A minibinder against a PqqD family protein

The target is a PqqD family protein from Neisseriales, or possibly one domain of it: MLEINPTKKIQRIDKDVTETEVEGSVVLLHIENGQYYNFNKTGSDLWNGLAQPLSMNELVKLIVDKYSITTDDCQKDILVWLNDAFEHKLIQFVD

The starting design is a 64-residue minibinder: MLFYMFVYKYDEDDDAEEVVKNFMTAIARSILSENFGGDEDDADSYKYVRKVAKKIEELFLRKL

The predicted pose of the binder on its target:
């Protein structure tokens, strides 16, 4: 699991990605990877939030504000999702 | 886990129907478990699975 700087901005990698949404859940086709991705509704909120660059801290705030859950639980689960998204080259850090 | 990412790899040699079928089986079970409590026999869940499968088929046909 990668160490993620919680204040560094993250952006989506949009190249060769086709996106749609069904019932609030995002579906992606990543042409280069030959893979489909589907996020649940809360994961789709993370992806949609990254329509503009946001840091991990900003994503945590977005989810905590929306769902009224504890910050600690949110941080842990967001870190897992971000690591998976980095591994699949769906997101990158902004330099 | 609060956030899920479901990954489905497709073989570029598979036709669109096989890709949709395999995605529908794997991803729909995961989505149903998270969104509807895992009741696969529910009519609304079936409609949701069909919508997702249709969208995947459309995306696959557009990858060219």

The site centres on an exposed strand edge, where binder residues 4 to 10 pair with the backbone of target G34 to N40. At one end, binder F3 and M5 reach in among the target's helices, around its W81. At the other, two binder helices cover the sheet face carrying target T20, V22, V27, L29 and Y36. All structures and changes in binding described here are predicted rather than measured. Each step mutates the reference, meaning the best binder so far, and is compared with it.

Step 1 is F6A+N35Q. Binder F6 lies against target N38, and binder N35 grazes target S25. No change in binding is expected, and the reference stands. A6 loses the side-chain contact but keeps the backbone hydrogen bond, while Q35 brushes target N40, suggesting that strand pairing does not need the ring.

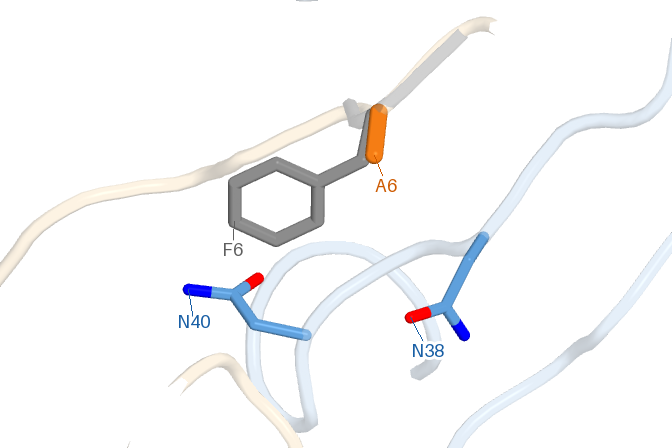
F6A beside target N38 and N40, with the old side chain gray, the new one orange and target residues blue. The close-ups each come from a single predicted structure, whose polar contacts are dashed; some don't hold up in repeat predictions, and the text doesn't count them.

Step 2, E34D, shortens an acid that just reaches target N40. The mutation is expected to be neutral and is not kept. The variant cannot be placed reliably on the target, so its contacts are unknown.

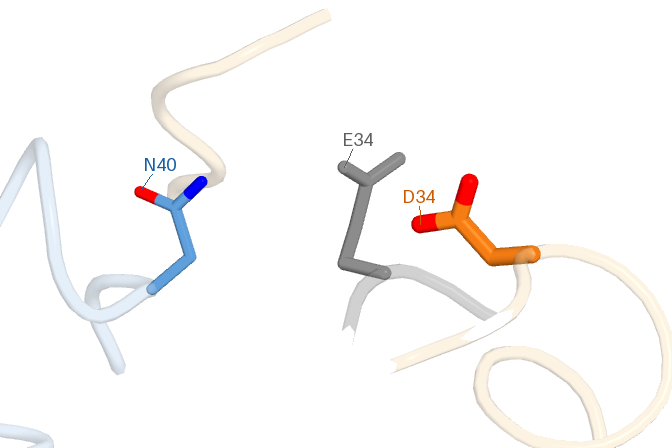
E34D near target N40, with the variant laid onto the reference pose.

Step 3 is F3Q+V52F. Binder F3 sits among target T42, G43, L46, I63, D77, I78 and W81, and V52 touches target V22. The pair is expected to hurt and is dropped. No dependable pose emerges. A polar amide probably suits that largely hydrophobic pocket poorly, but the added bulk at 52 could also be responsible.

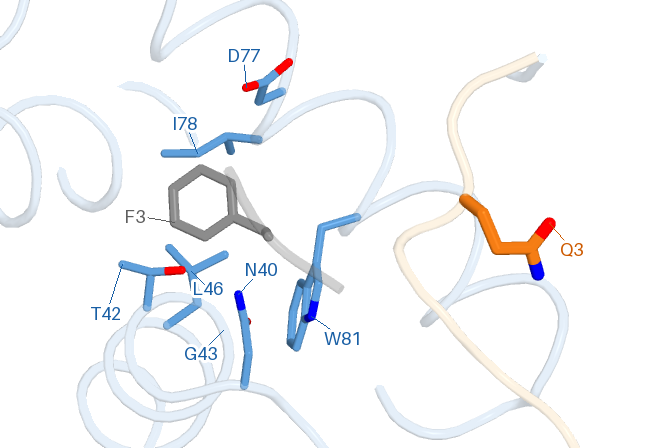
F3Q laid onto the reference pose, among target T42, L46, I78 and W81.

Step 4 is K9R+I56V. Binder K9 rests on target Q35, and I56 on target V27 and Y36. Predicted binding holds level, and neither mutation is kept. R9 still meets target Q35 and the smaller V56 retains only target Y36, so a little lost packing seems tolerable here.

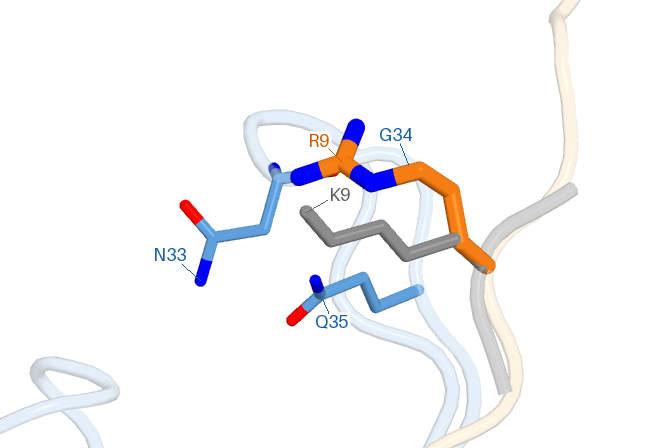
K9R beside target N33, G34 and Q35.

Step 5 is Y4S+I31N. Binder Y4 hydrogen-bonds to target N40 through its backbone and lies against it, while binder I31 touches target N38. This is expected to make no difference, leaving the reference as it is. S4 keeps the same contacts, probably because they depend mostly on the main chain. N31 has no lasting partner.

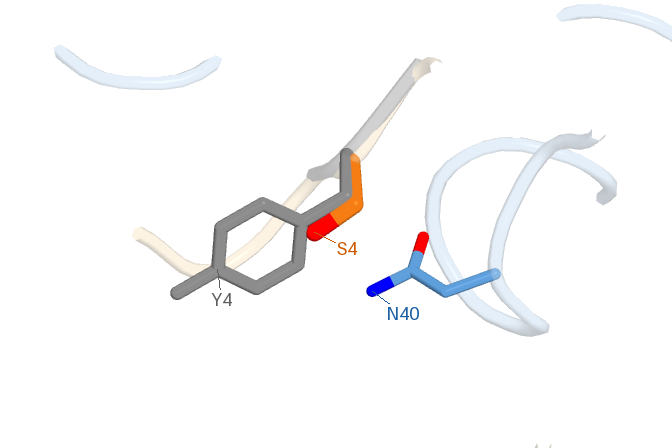
Y4S beside target N40.

Step 6, I31V+E34A+N35Q, changes first-helix residues that touch target N38 and skim target N40 and S25, respectively. The set is expected neither to help nor to hurt, and is left behind. V31 and A34 make no stable contact, but binder F36 settles against target N38 and N40, which may compensate.

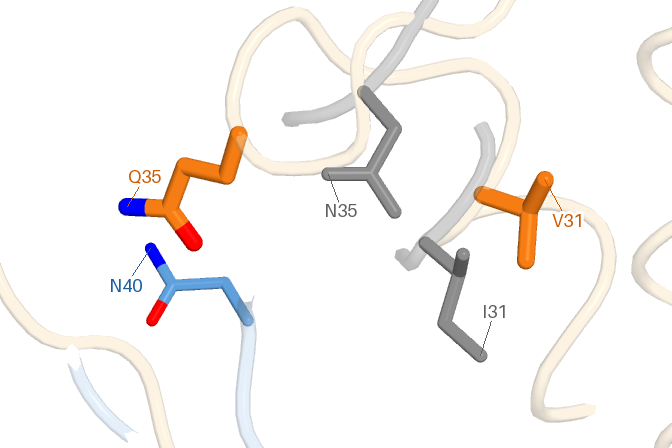
N35Q and I31V with target N40, the old binder laid onto the new pose.

Step 7 is Y4E+F23M+I31V, at residues that contact target N40, Y36 and N38, respectively. Together they are expected to help, and all three enter the reference. E4 and M23 keep their partners, and V31 now meets target E23. Binder I27 gains target V27 and Y36, and binder S30 hydrogen-bonds to target N38. The first helix may sit better on the sheet, though no single mutation can be credited.

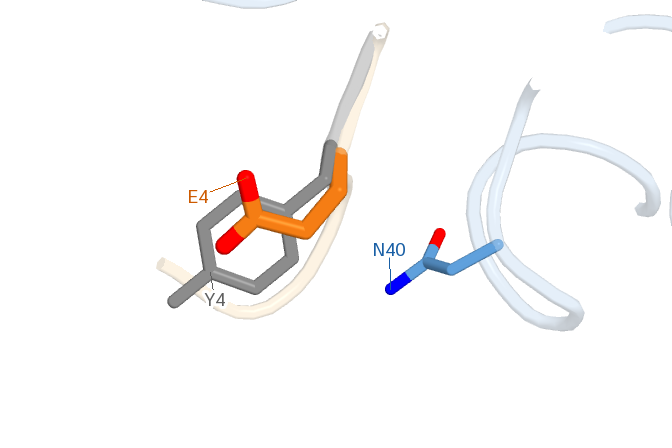
Y4E beside target N40.

Step 8, M5F, replaces a side chain nestled among target F39, W81, D84, A85 and L90. Expected binding is about the same, so methionine stays. The ring additionally reaches target Y37 and H88, which suggests that the pocket has room but is already adequately filled.

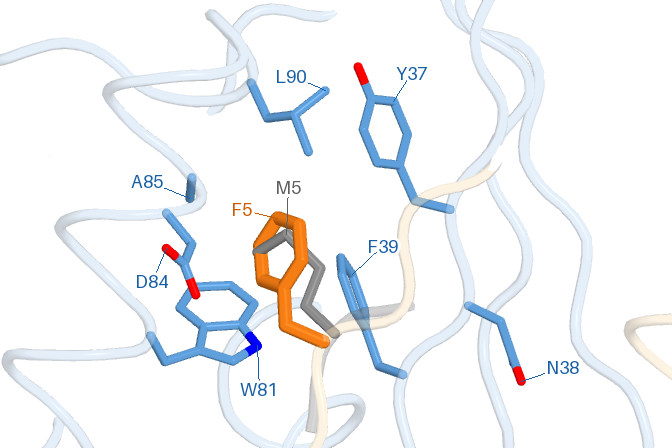
M5F among target Y37, F39, W81, D84, A85 and L90.

Step 9 is F6H+K63V. Binder F6 pairs with and leans on target N38, and K63 lies over target T18, L29 and I31. The combination is expected to help and becomes the reference. H6 keeps only the backbone bond, V63 covers the same patch as the lysine, and binder R62 gains target T18. Valine may suit that mostly nonpolar patch better than a charged residue, but its effect cannot be separated from the histidine's.

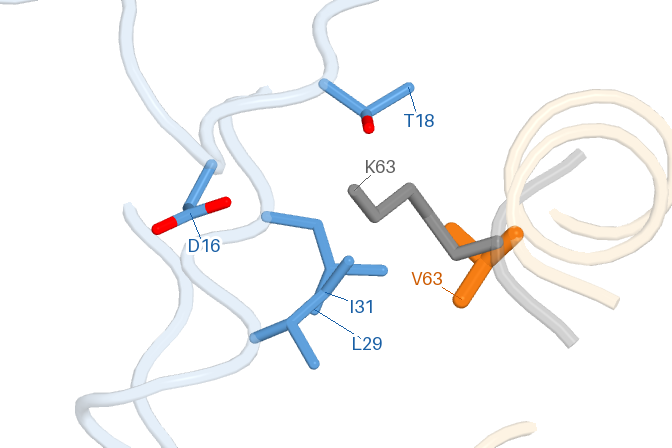
K63V beside target D16, T18, L29 and I31.

Step 10, Y8F, removes the hydroxyl from a strand residue that pairs with and rests against target Y36. The mutation is expected to hurt, and tyrosine stays. F8 keeps both interactions, while farther away binder V31 loses target E23 and binder E34 loses target K41. The hydroxyl may help position the first helix, but the local contacts do not explain the result.

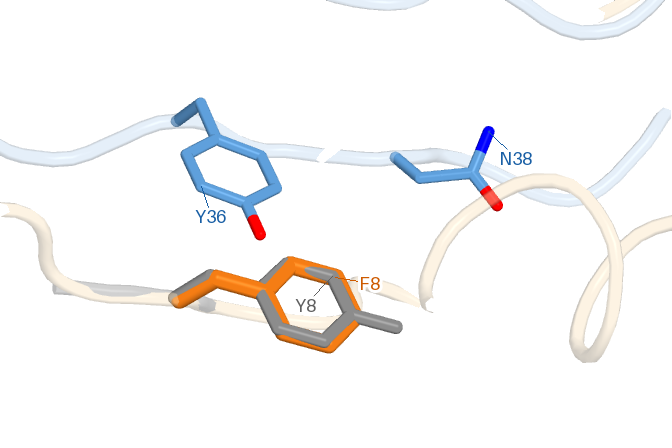
Y8F beside target Y36 and N38.

Step 11, S30N, alters a first-helix residue hydrogen-bonded to target N38. It is expected to help and is carried forward. N30 keeps that bond, binder H6 now lies against target N38, and binder I56 meets target V27. The longer amide plausibly makes the bond at a spacing that lets other residues fit more closely.

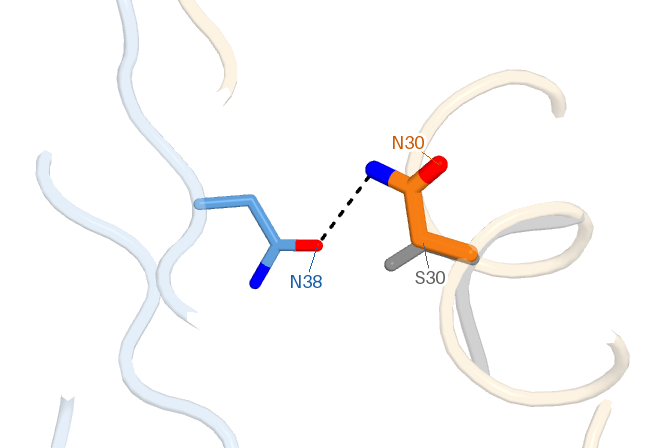
S30N beside target N38.

Step 12 is M5L+I56L+L59Y. Binder M5 occupies the pocket by target W81, I56 touches target V27, and L59 covers target T18, E19, T20 and L29. These mutations are expected to hurt greatly and are discarded. L5 loses target W81 and L90, and L56 shifts to target V22. Y59 hydrogen-bonds to target T18 and E19 but leaves target L29. Lost hydrophobic packing is a likely cause, at any or all of these positions.

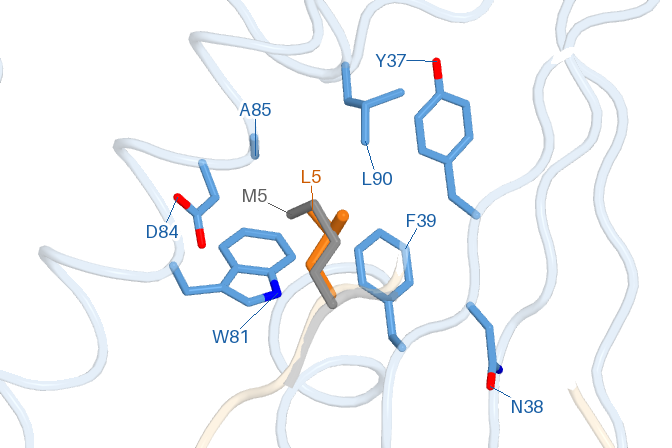
M5L among target F39, W81, D84, A85 and L90.

Step 13, K51F, replaces a lysine that forms a salt bridge with target E23. The swap is expected to hurt, so K51 remains. F51 lies on target V22 instead, while binder I27 loses target Y36 and binder V63 loses target L29. The target's acid probably favors a polar partner.

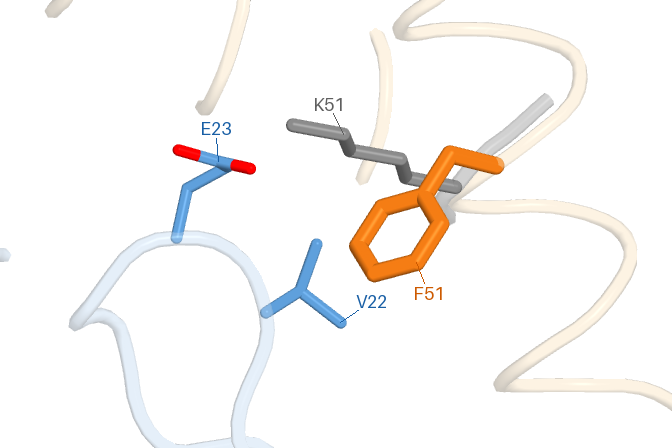
K51F beside target V22 and E23.

Step 14 is M1S+L59M. Binder M1 only grazes target D77, while L59 sits on target T18, E19, T20 and L29. Both join the reference, as the pair is expected to help. S1 stays peripheral, and M59 keeps the leucine's partners and adds target V27. A flexible, unbranched chain may fit this face better, although a contribution from S1 cannot be excluded.

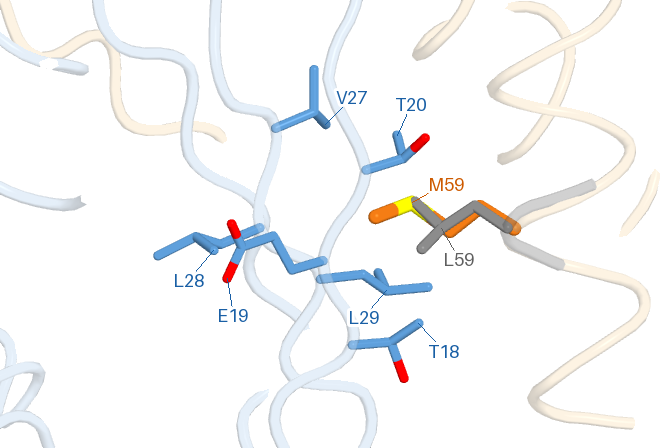
L59M over target T18, E19, T20, V27 and L29.

Step 15 is K9R+K55L, at lysines touching target Q35 and V22, respectively. It is expected to hurt badly, and the reference is unchanged. R9 keeps its partner, but L55 has no persistent contact. Binder Y10 loses target Y36, and binder R62 loses its bond to the backbone of target E19. Since K9R is tolerated in step 4, suspicion falls on K55L, though the backgrounds differ. Losing target V22 is not explanation enough, as K55 does so harmlessly in steps 1 and 6.

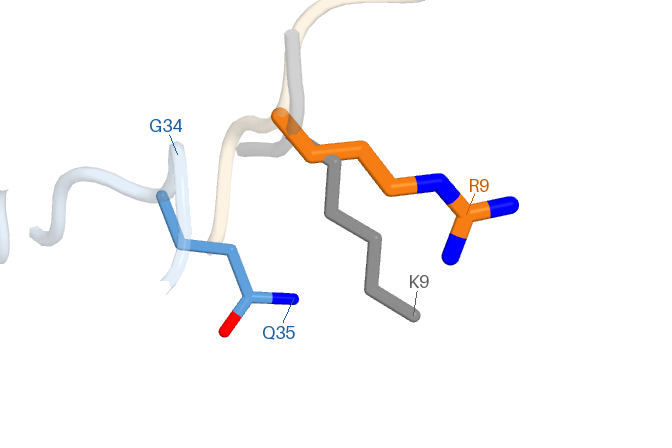
K9R beside target G34 and Q35.

Step 16 is Y10F+E34S. Binder Y10 pairs with target G34 and lies against target L29, Q35 and Y36, while binder E34 by now engages target N40 and K41. Little change in binding is expected, and neither is adopted. F10 keeps the tyrosine's contacts and adds target I31, whereas S34 disengages. Either both mutations are minor or they offset each other.

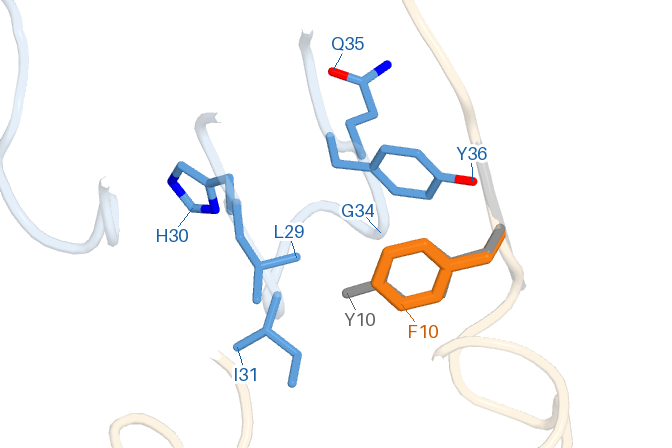
Y10F among target L29, I31, G34, Q35 and Y36.

Step 17, Y10L+K51Q, changes that same tyrosine and the lysine bridging to target E23. The expected effect is neutral, so the reference stands. L10 keeps the backbone bond and target Y36, trading target L29 and Q35 for target I31. Q51 hydrogen-bonds to target E23, consistent with polarity mattering more than charge there.

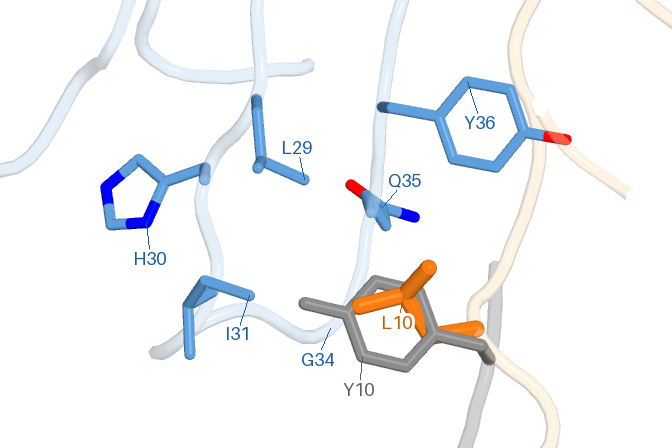
Y10L among target L29, I31, G34, Q35 and Y36.

The best design is the reference from step 14, which carries M1S+Y4E+F6H+F23M+S30N+I31V+L59M+K63V and is predicted to bind far better than the start: SLFEMHVYKYDEDDDAEEVVKNMMTAIARNVLSENFGGDEDDADSYKYVRKVAKKIEEMFLRVL

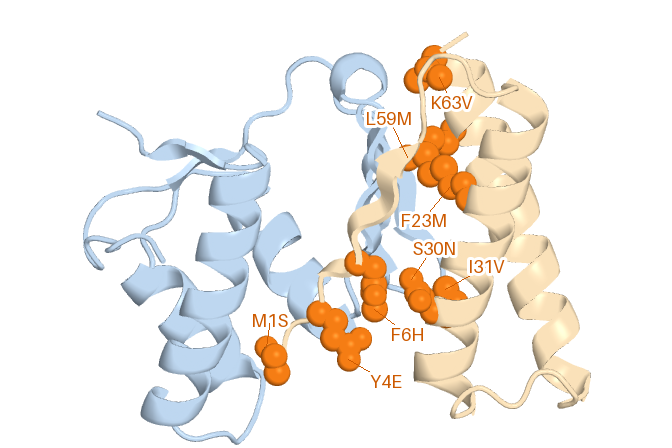
The final complex, with the target pale blue, the binder pale orange and side chains that differ from the start as orange spheres.

The predictions favor a binder that pairs with the target's edge strand through the backbone of positions 4, 6, 8 and 10. Side chains at 4, 6 and 10 can vary, but 8 prefers tyrosine to phenylalanine. Around target W81, they favor phenylalanine at binder position 3 and methionine or phenylalanine at 5. Across the sheet, they favor asparagine at 30 for target N38, lysine or glutamine at 51 for target E23, and nonpolar residues such as M59 and V63 over target T18, V27, L29 and I31. Y8F and K51F are the clearest mutations to avoid. F3Q+V52F, M5L+I56L+L59Y and K9R+K55L are also expected to hurt, the last two heavily, though the evidence applies to each combination as a whole.